# Fitting a nanobody to a bacterial DUF4326 protein

The starting design is a nanobody of 112 residues that settles into no reliable position on its target, a bacterial DUF4326 domain-containing protein. Every structure and binding outcome here comes from computer prediction, and none has been measured in the laboratory.

Target sequence: MPERVQLSRRRGYRKPEGAVVVARPSRWGNPFTVEEFGRHEAVRRYEQMIRWKLGDDPTLLDPLRGKDLACWCPFDGEPCHADVLLKLASEGETDD

Starting design: EVQLVESGGGLVQAGGSLRLSCVASGIISSYDPMAWYRQPPGNERDWVATIAFYITQYADSVKGRFTVSRDNAKNTLYLQMNSLEPEDTATYYCWDYDNEIWGQGTLVTVSS

Folding the sequences together gives this model.
């Protein structure tokens, strides 16, 4: 089951093989900043944007299917846009 | 294939204004978030402003002075920079999320 993994700048850190980086700058980055909107609202807006794009292109999230997603967000119980991508990639699948 | 070309940079006195343009050579969707970044000399590339749909956001350091906009009919992203300060000196880059591409950059130098 695909998971969110945390990027780190610490010495010796290695991103898990096969994980897709979804942090800015990348096509998967959240353009809505926590600084402007706060953690919850930024992620809510991200979900709206991705759902809108999925209506236009149902294959949008195909590259992310089955992949762990790497971002900077801590595991602190607060929402993360990577979790949105994990959720929506699984919802958009036909059952294999 | 989309290419981004920035223009409008140059030398300006502190307190002055510049308008940067970023012209795309391909299809740009109104759903395609686009952003301006800048790289001051000897520093990392920093986020400046984003437009997603019609929602705009700005780094605190430029809020109130810079305005991002776009003209979808012209495939062009703009950055209006007012009340320029020497700290705004940088190469400014256009970024397109959907195509995952940078422009070549345009240099802005603000003299005191």

Residues are numbered sequentially along each chain, not by an antibody scheme, and CDR1 to CDR3 are the binder's recognition loops. Each round modifies the best design so far, called the parent, and is judged against it.

## Round 1

Tyr31 lies in the binder's CDR1 and has no contacts that can be assigned yet. How would binding shift with Tyr31→Ile?

Prediction: It would probably strengthen, and this variant becomes the parent. The binder now finds a pose, but Ile31 touches nothing consistently, so its contacts do not explain the gain.

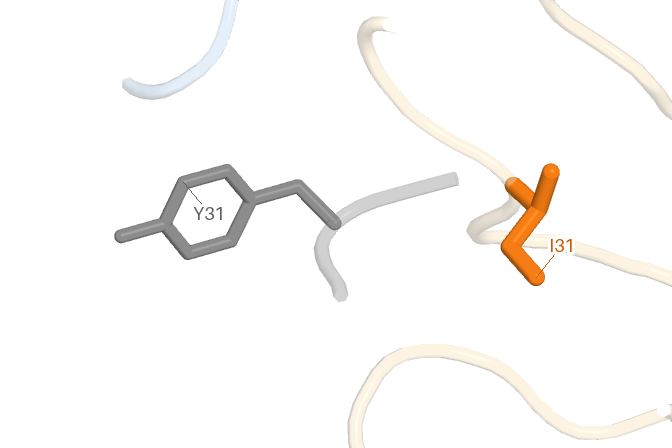
Tyr31→Ile, with the old binder laid onto the new pose; close-ups show old side chains in gray, new ones in orange and target residues in blue, though none is near enough here. Dashes in these pictures mark polar contacts in a single prediction; the text goes by what most predictions agree on, which may be fewer bonds.

## Round 2

Binder Ala52 in CDR2 rests against target Pro31 and Phe32, while Asp98 in CDR3 forms a salt bridge with target Lys53. Do Ala52→Val and Asp98→Thr make the binder stick better?

Prediction: No, binding is expected to worsen, and the parent stays. The variant has no dependable pose. Losing the charge pair is a plausible cause, but either substitution could be responsible.

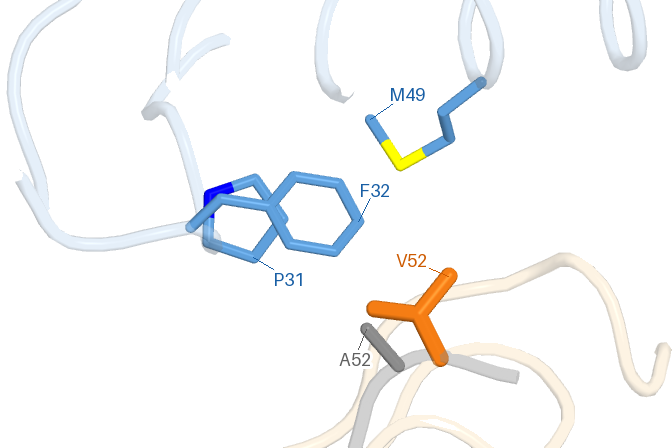
Ala52→Val, beside target Pro31, Phe32 and Met49.

## Round 3

Binder Gln57 in CDR2 hydrogen-bonds to target Thr33 and the backbone of Pro31 and Thr33, and lies against Phe32 and Phe37. Binder Tyr97 in CDR3 leans on target Arg27, Gly29 and Pro31. Do Gln57→Ile and Tyr97→Gln give tighter, looser or the same binding?

Prediction: Tighter in the model, and both are carried forward. Ile57 packs against target Phe32, Glu36 and Phe37. Gln97 keeps touching target Arg27 and hydrogen-bonds to the backbone of Arg27 and Gly29, while binder Glu100 reaches target Ser26. A nonpolar side chain plausibly suits the aromatic patch, and an amide the exposed loop backbone, though their shares cannot be separated.

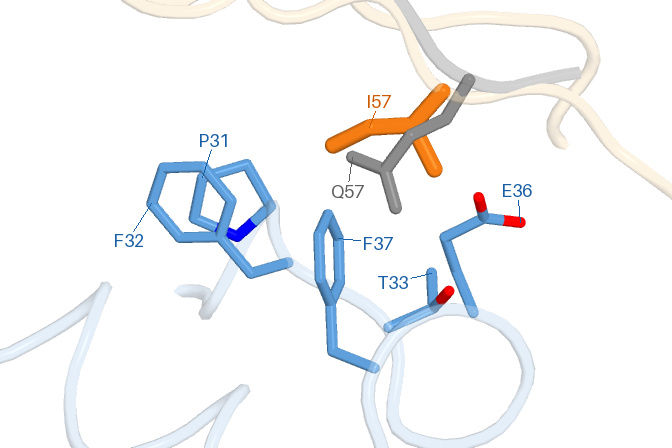
Gln57→Ile, among target Pro31, Phe32, Thr33, Glu36 and Phe37.

## Round 4

Binder Asp98 still pairs its negative charge with target Lys53. Is the binder improved by Asp98→Ser?

Prediction: It appears not; modelled binding worsens, so Asp98 stays. Ser98 hydrogen-bonds to the same lysine, but a neutral hydroxyl probably cannot replace the attraction between opposite charges.

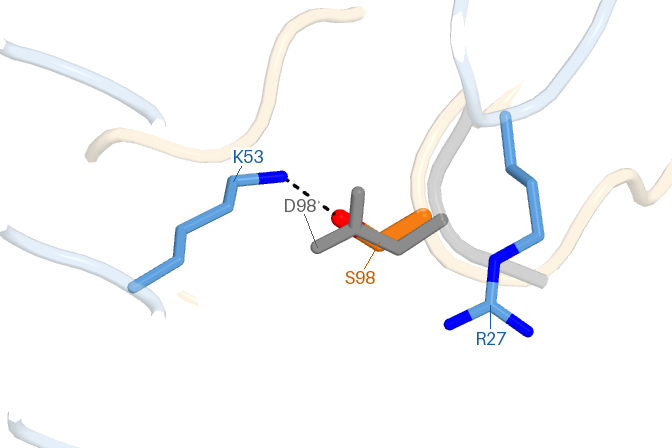
Asp98→Ser, near target Arg27 and Lys53.

## Round 5

Binder Asp32 in CDR1 only grazes target Lys53. How does Asp32→Thr rate as a modification?

Prediction: Neutral, most likely, and the parent is kept. Thr32 grazes the lysine too. Unlike Asp98, this aspartate has no salt bridge to lose, which may explain the tolerance.

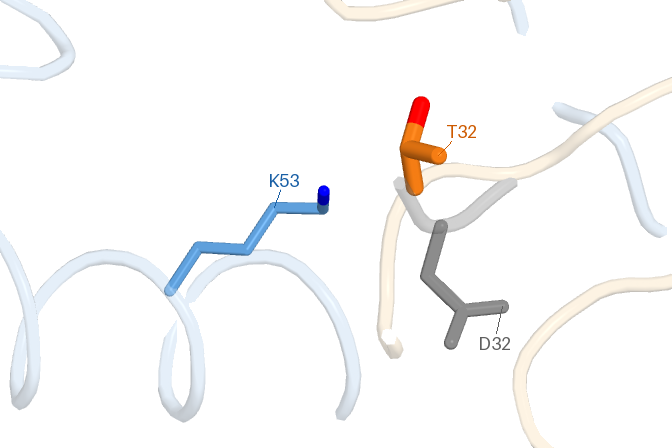
Asp32→Thr, near target Lys53.

## Round 6

Binder Ile55 in CDR2 touches target Phe32, and Gln97 bonds to the backbone of target Arg27 and Gly29. What would happen to binding with Ile55→Val and Gln97→Leu?

Prediction: It would likely weaken sharply, so neither is kept. The binder can no longer be placed with confidence. Leucine's side chain cannot form hydrogen bonds, which makes it a suspect, although the smaller Val55 may contribute.

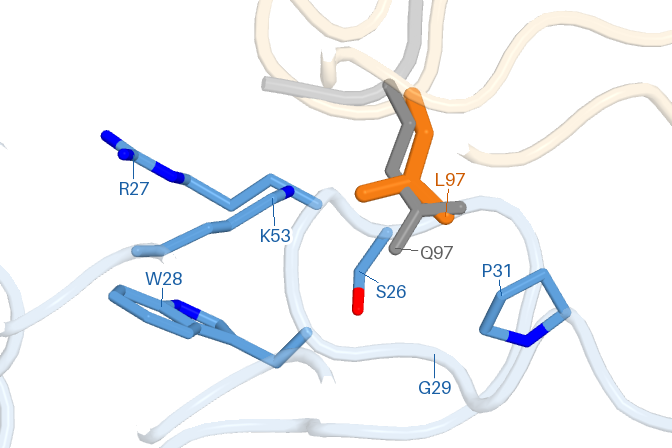
Gln97→Leu, beside the target stretch from Ser26 to Gly29, with Pro31 and Lys53.

## Round 7

Binder Ala52 sits against target Pro31 and Phe32, and Gln97 holds the target backbone at Arg27 and Gly29. Does the binder grip better with Ala52→Gly and Gln97→Asn?

Prediction: No, computed binding is poorer, and the parent stands. Gly52 makes no lasting contact, and binder Ile57 loses target Phe32. Asn97 keeps its packing and backbone bond with target Arg27 but misses Gly29. Both side chains may simply be too short.

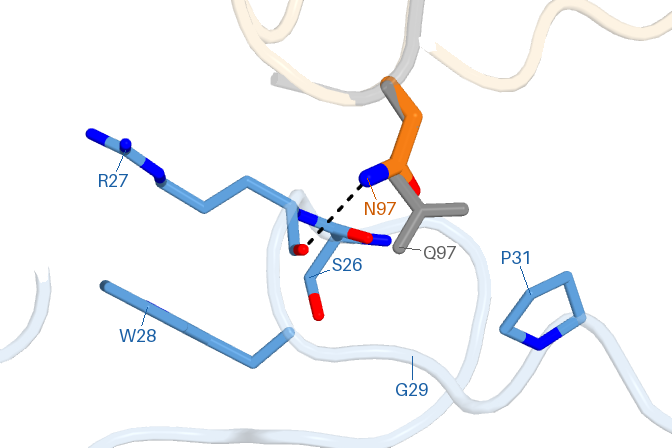
Gln97→Asn, beside the target stretch from Ser26 to Gly29, with Pro31.

## Round 8

Binder Phe53 in CDR2 lies against Met49 and Trp52 on a target helix. What is the verdict on Phe53→Trp: tighter, looser or the same?

Prediction: About the same in the model, so Phe53 remains. Binder Trp53 keeps target Trp52 but loses Met49, while binder Ile31 gains target Lys53. The larger ring seems to trade contacts without improving the fit.

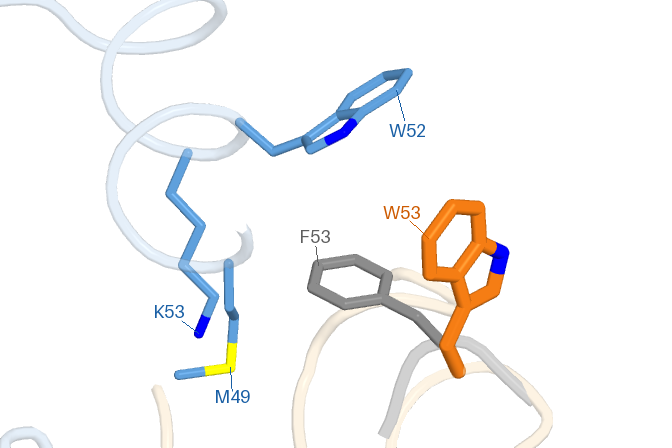
Phe53→Trp, facing target Met49, Trp52 and Lys53.

## Round 9

Binder Glu100 in CDR3 touches target Ser26 and Arg27 and hydrogen-bonds to the Arg27 backbone. Is Glu100→Phe an improvement?

Prediction: It appears not; expected binding declines, and Glu100 stays. Phe100 touches only target Ser26, although binder Ile31 again picks up target Lys53. The lost hydrogen bond, and the lost negative charge beside an arginine, probably outweigh anything the ring offers.

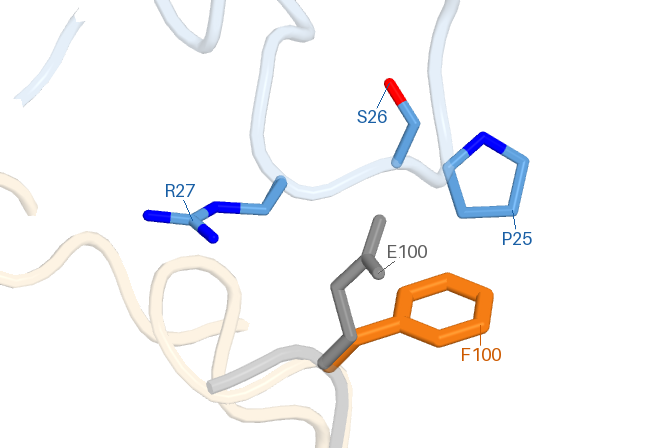
Glu100→Phe, beside target Pro25, Ser26 and Arg27.

## Round 10

Binder Pro33 in CDR1 nestles against target Pro31 and Met49, and Gln97 bonds to the target backbone at Arg27 and Gly29. How do Pro33→Arg and Gln97→Arg rate?

Prediction: Very harmful, most likely, and both are dropped. No reliable pose remains. Long, positive side chains could crowd the interface or be repelled by target Arg27 and Lys53, but neither substitution is tested alone.

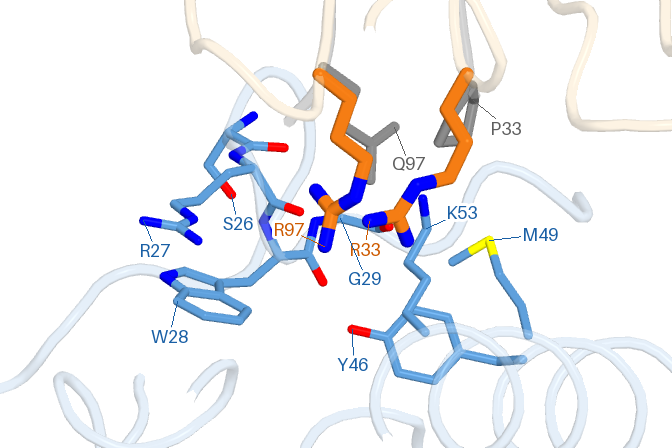
Pro33→Arg and Gln97→Arg, laid onto the parent's pose near target Ser26 to Gly29, Tyr46, Met49 and Lys53.

## Round 11

Binder Pro33 contacts target Pro31 and Met49, and Asp98 pairs with target Lys53. How would binding respond to Pro33→Asp and Asp98→Thr?

Prediction: It would likely weaken greatly, leaving the parent in place. Again the binder finds no settled position. The pair puts a charge at a nonpolar contact and removes one from a salt bridge, and either could be costly.

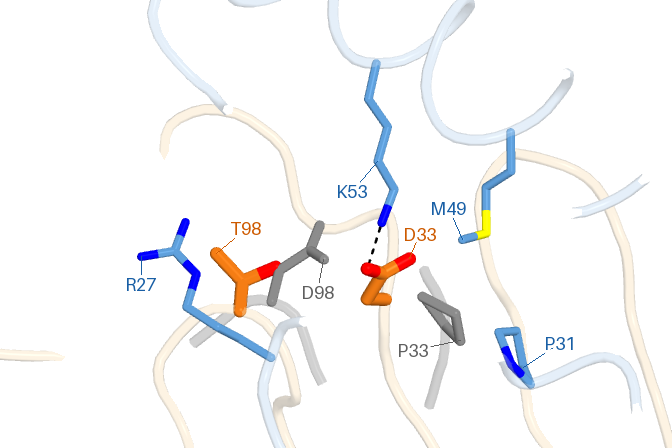
Pro33→Asp and Asp98→Thr, near target Arg27, Pro31, Met49 and Lys53.

## Round 12

Binder Thr50 in CDR2 just brushes target Pro31, and Trp95 at the base of CDR3 rests on target Pro25 and Ser26. Do Thr50→Ile and Trp95→Tyr help the binder hold on?

Prediction: Yes, modelled binding improves, and this becomes the parent. Ile50 packs against target Pro31. Tyr95 stays on target Pro25 and hydrogen-bonds to its backbone, while binder Ile31 gains packing and a backbone hydrogen bond with target Lys53. Tyrosine offers a ring for the proline and a hydroxyl for the backbone, but fuller packing at position 50 could also help.

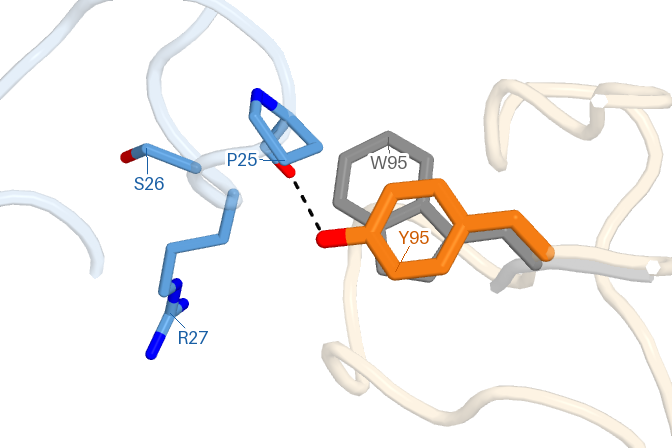
Trp95→Tyr, beside target Pro25, Ser26 and Arg27.

## Round 13

Binder Ala52 still touches target Pro31 and Phe32. With Ala52→Val alone, is binding tighter, looser or the same?

Prediction: Tighter, as computed, and Val52 is carried forward. It touches the same residues, probably filling the nonpolar space more fully. Binder Ile31 gains target Met49 but loses its backbone bond to Lys53. This casts suspicion on Asp98→Thr in round 2, although the parent has changed since.

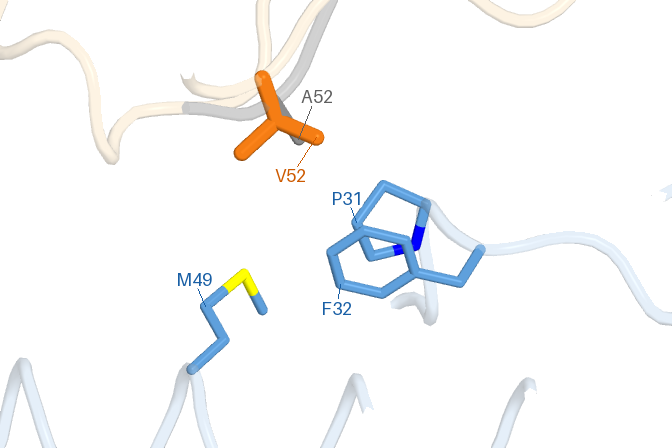
Ala52→Val, beside target Pro31, Phe32 and Met49.

## Round 14

Binder Ile55 now only skims target Phe32, Phe37 and Arg45, while Gln97 keeps its backbone bonds to target Arg27 and Gly29. Is the binder improved by Ile55→Val and Gln97→Phe?

Prediction: It appears not; predicted binding worsens, and the parent is retained. Val55 packs against target Phe32 and Phe37, and binder Glu100 gains target Ser26. Phe97, however, lies against target Arg24 and makes neither hydrogen bond, which is the likelier source of the loss.

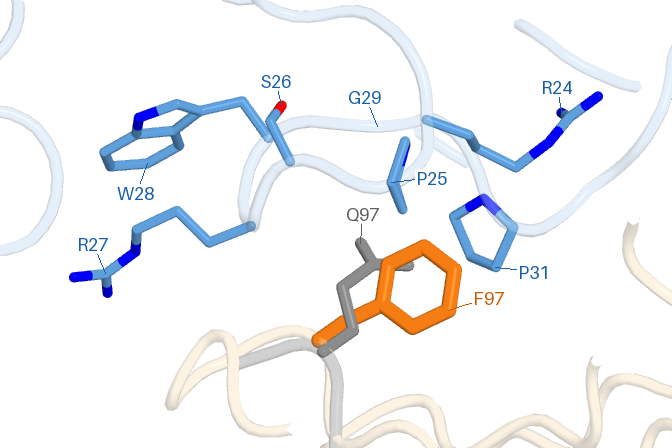
Gln97→Phe, along the target stretch from Arg24 to Gly29, with Pro31.

## Round 15

Binder Ile57 covers target Phe32, Thr33, Glu36 and Phe37, and Asp98 pairs with target Lys53. How do Ile57→Val and Asp98→Glu rate?

Prediction: Harmful, most likely, so neither is kept. Glu98 forms salt bridges with target Arg27 and Lys53, and binder Asp32 also pairs with that lysine, but Val57 loses target Phe32. The lost packing may matter more than the added charge pairs, or glutamate's extra length may carry its own cost.

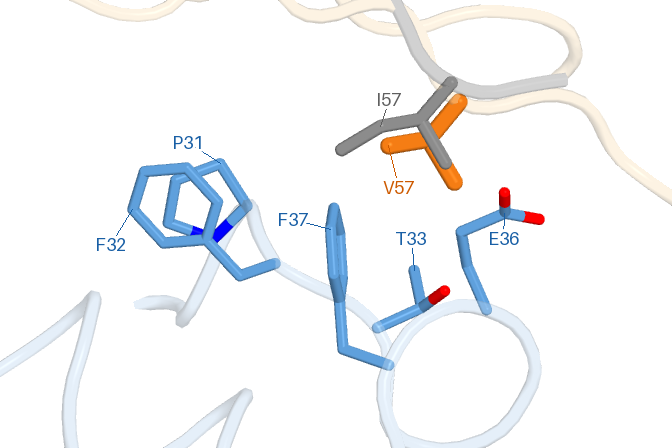
Ile57→Val, among target Pro31, Phe32, Thr33, Glu36 and Phe37.

## Round 16

Binder Ile31 now lies against target Met49, Trp52 and Lys53, and Ile50 against target Pro31. How would binding shift with Ile31→Val and Ile50→Thr?

Prediction: It would probably stay about level, and the parent is kept. Val31 loses target Met49 but gains a backbone hydrogen bond with Lys53, and Thr50 only brushes target Pro31. Binder Trp47 gains target Arg24, while Ile57 loses target Glu36. Tolerance of Thr50 hints that Tyr95 mattered more in round 12, though the second substitution here clouds that inference.

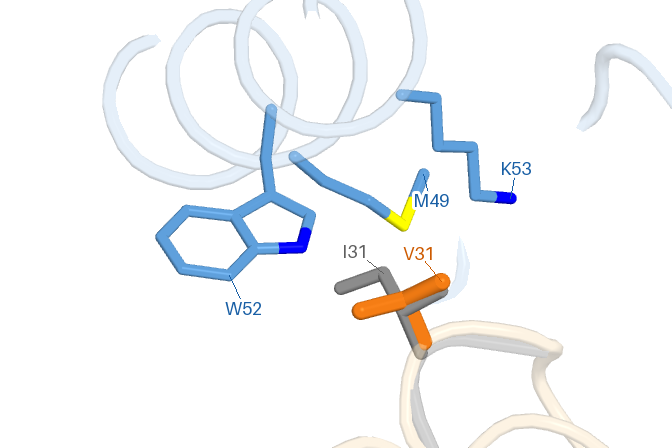
Ile31→Val, facing target Met49, Trp52 and Lys53.

## The best design

The best design comes from round 13 and carries Tyr31→Ile, Thr50→Ile, Ala52→Val, Gln57→Ile, Trp95→Tyr and Tyr97→Gln. It is predicted to bind far better than the start, with moderate confidence in the modelled interface.

Final design: EVQLVESGGGLVQAGGSLRLSCVASGIISSIDPMAWYRQPPGNERDWVAIIVFYITIYADSVKGRFTVSRDNAKNTLYLQMNSLEPEDTATYYCYDQDNEIWGQGTLVTVSS

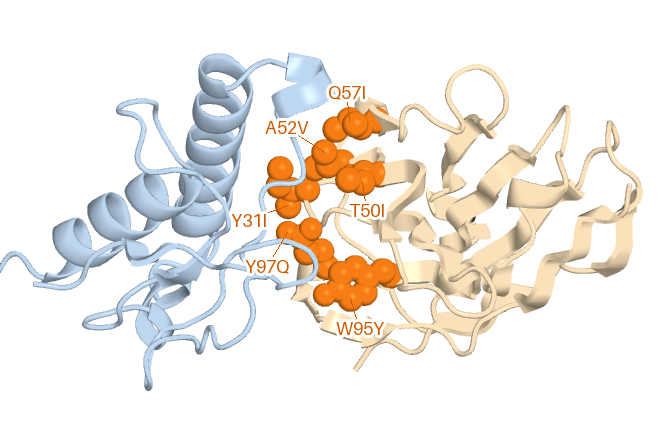
The final complex, with the target in pale blue, the binder in pale orange and side chains that differ from the start as orange spheres.

## What this target wants

The predictions favor nonpolar side chains over target Pro31, Phe32 and Phe37, supplied by binder Pro33, Val52 and Ile57. Binder Ile31 covers target Met49, Trp52 and Lys53, though Val31 paired with Thr50 does about as well as two isoleucines.

Along the target loop from Pro25 to Gly29, they favor side chains able to hydrogen-bond to backbone: binder Tyr95, Gln97 and Glu100. Target Lys53 is best served by a negative charge at binder position 98, with aspartate the supported choice. The binder's framework adds Tyr37 and Trp102 against target Pro25, Trp47 against target Thr33, and a salt bridge from Lys63 to target Glu36, all untested by substitution.

The predictions argue against a neutral residue at binder position 98 or phenylalanine at 100. Replacing Gln97, putting a charge at 33, or shrinking to Gly52 or Val57 also looks unfavorable, although each of these is seen only alongside a second substitution.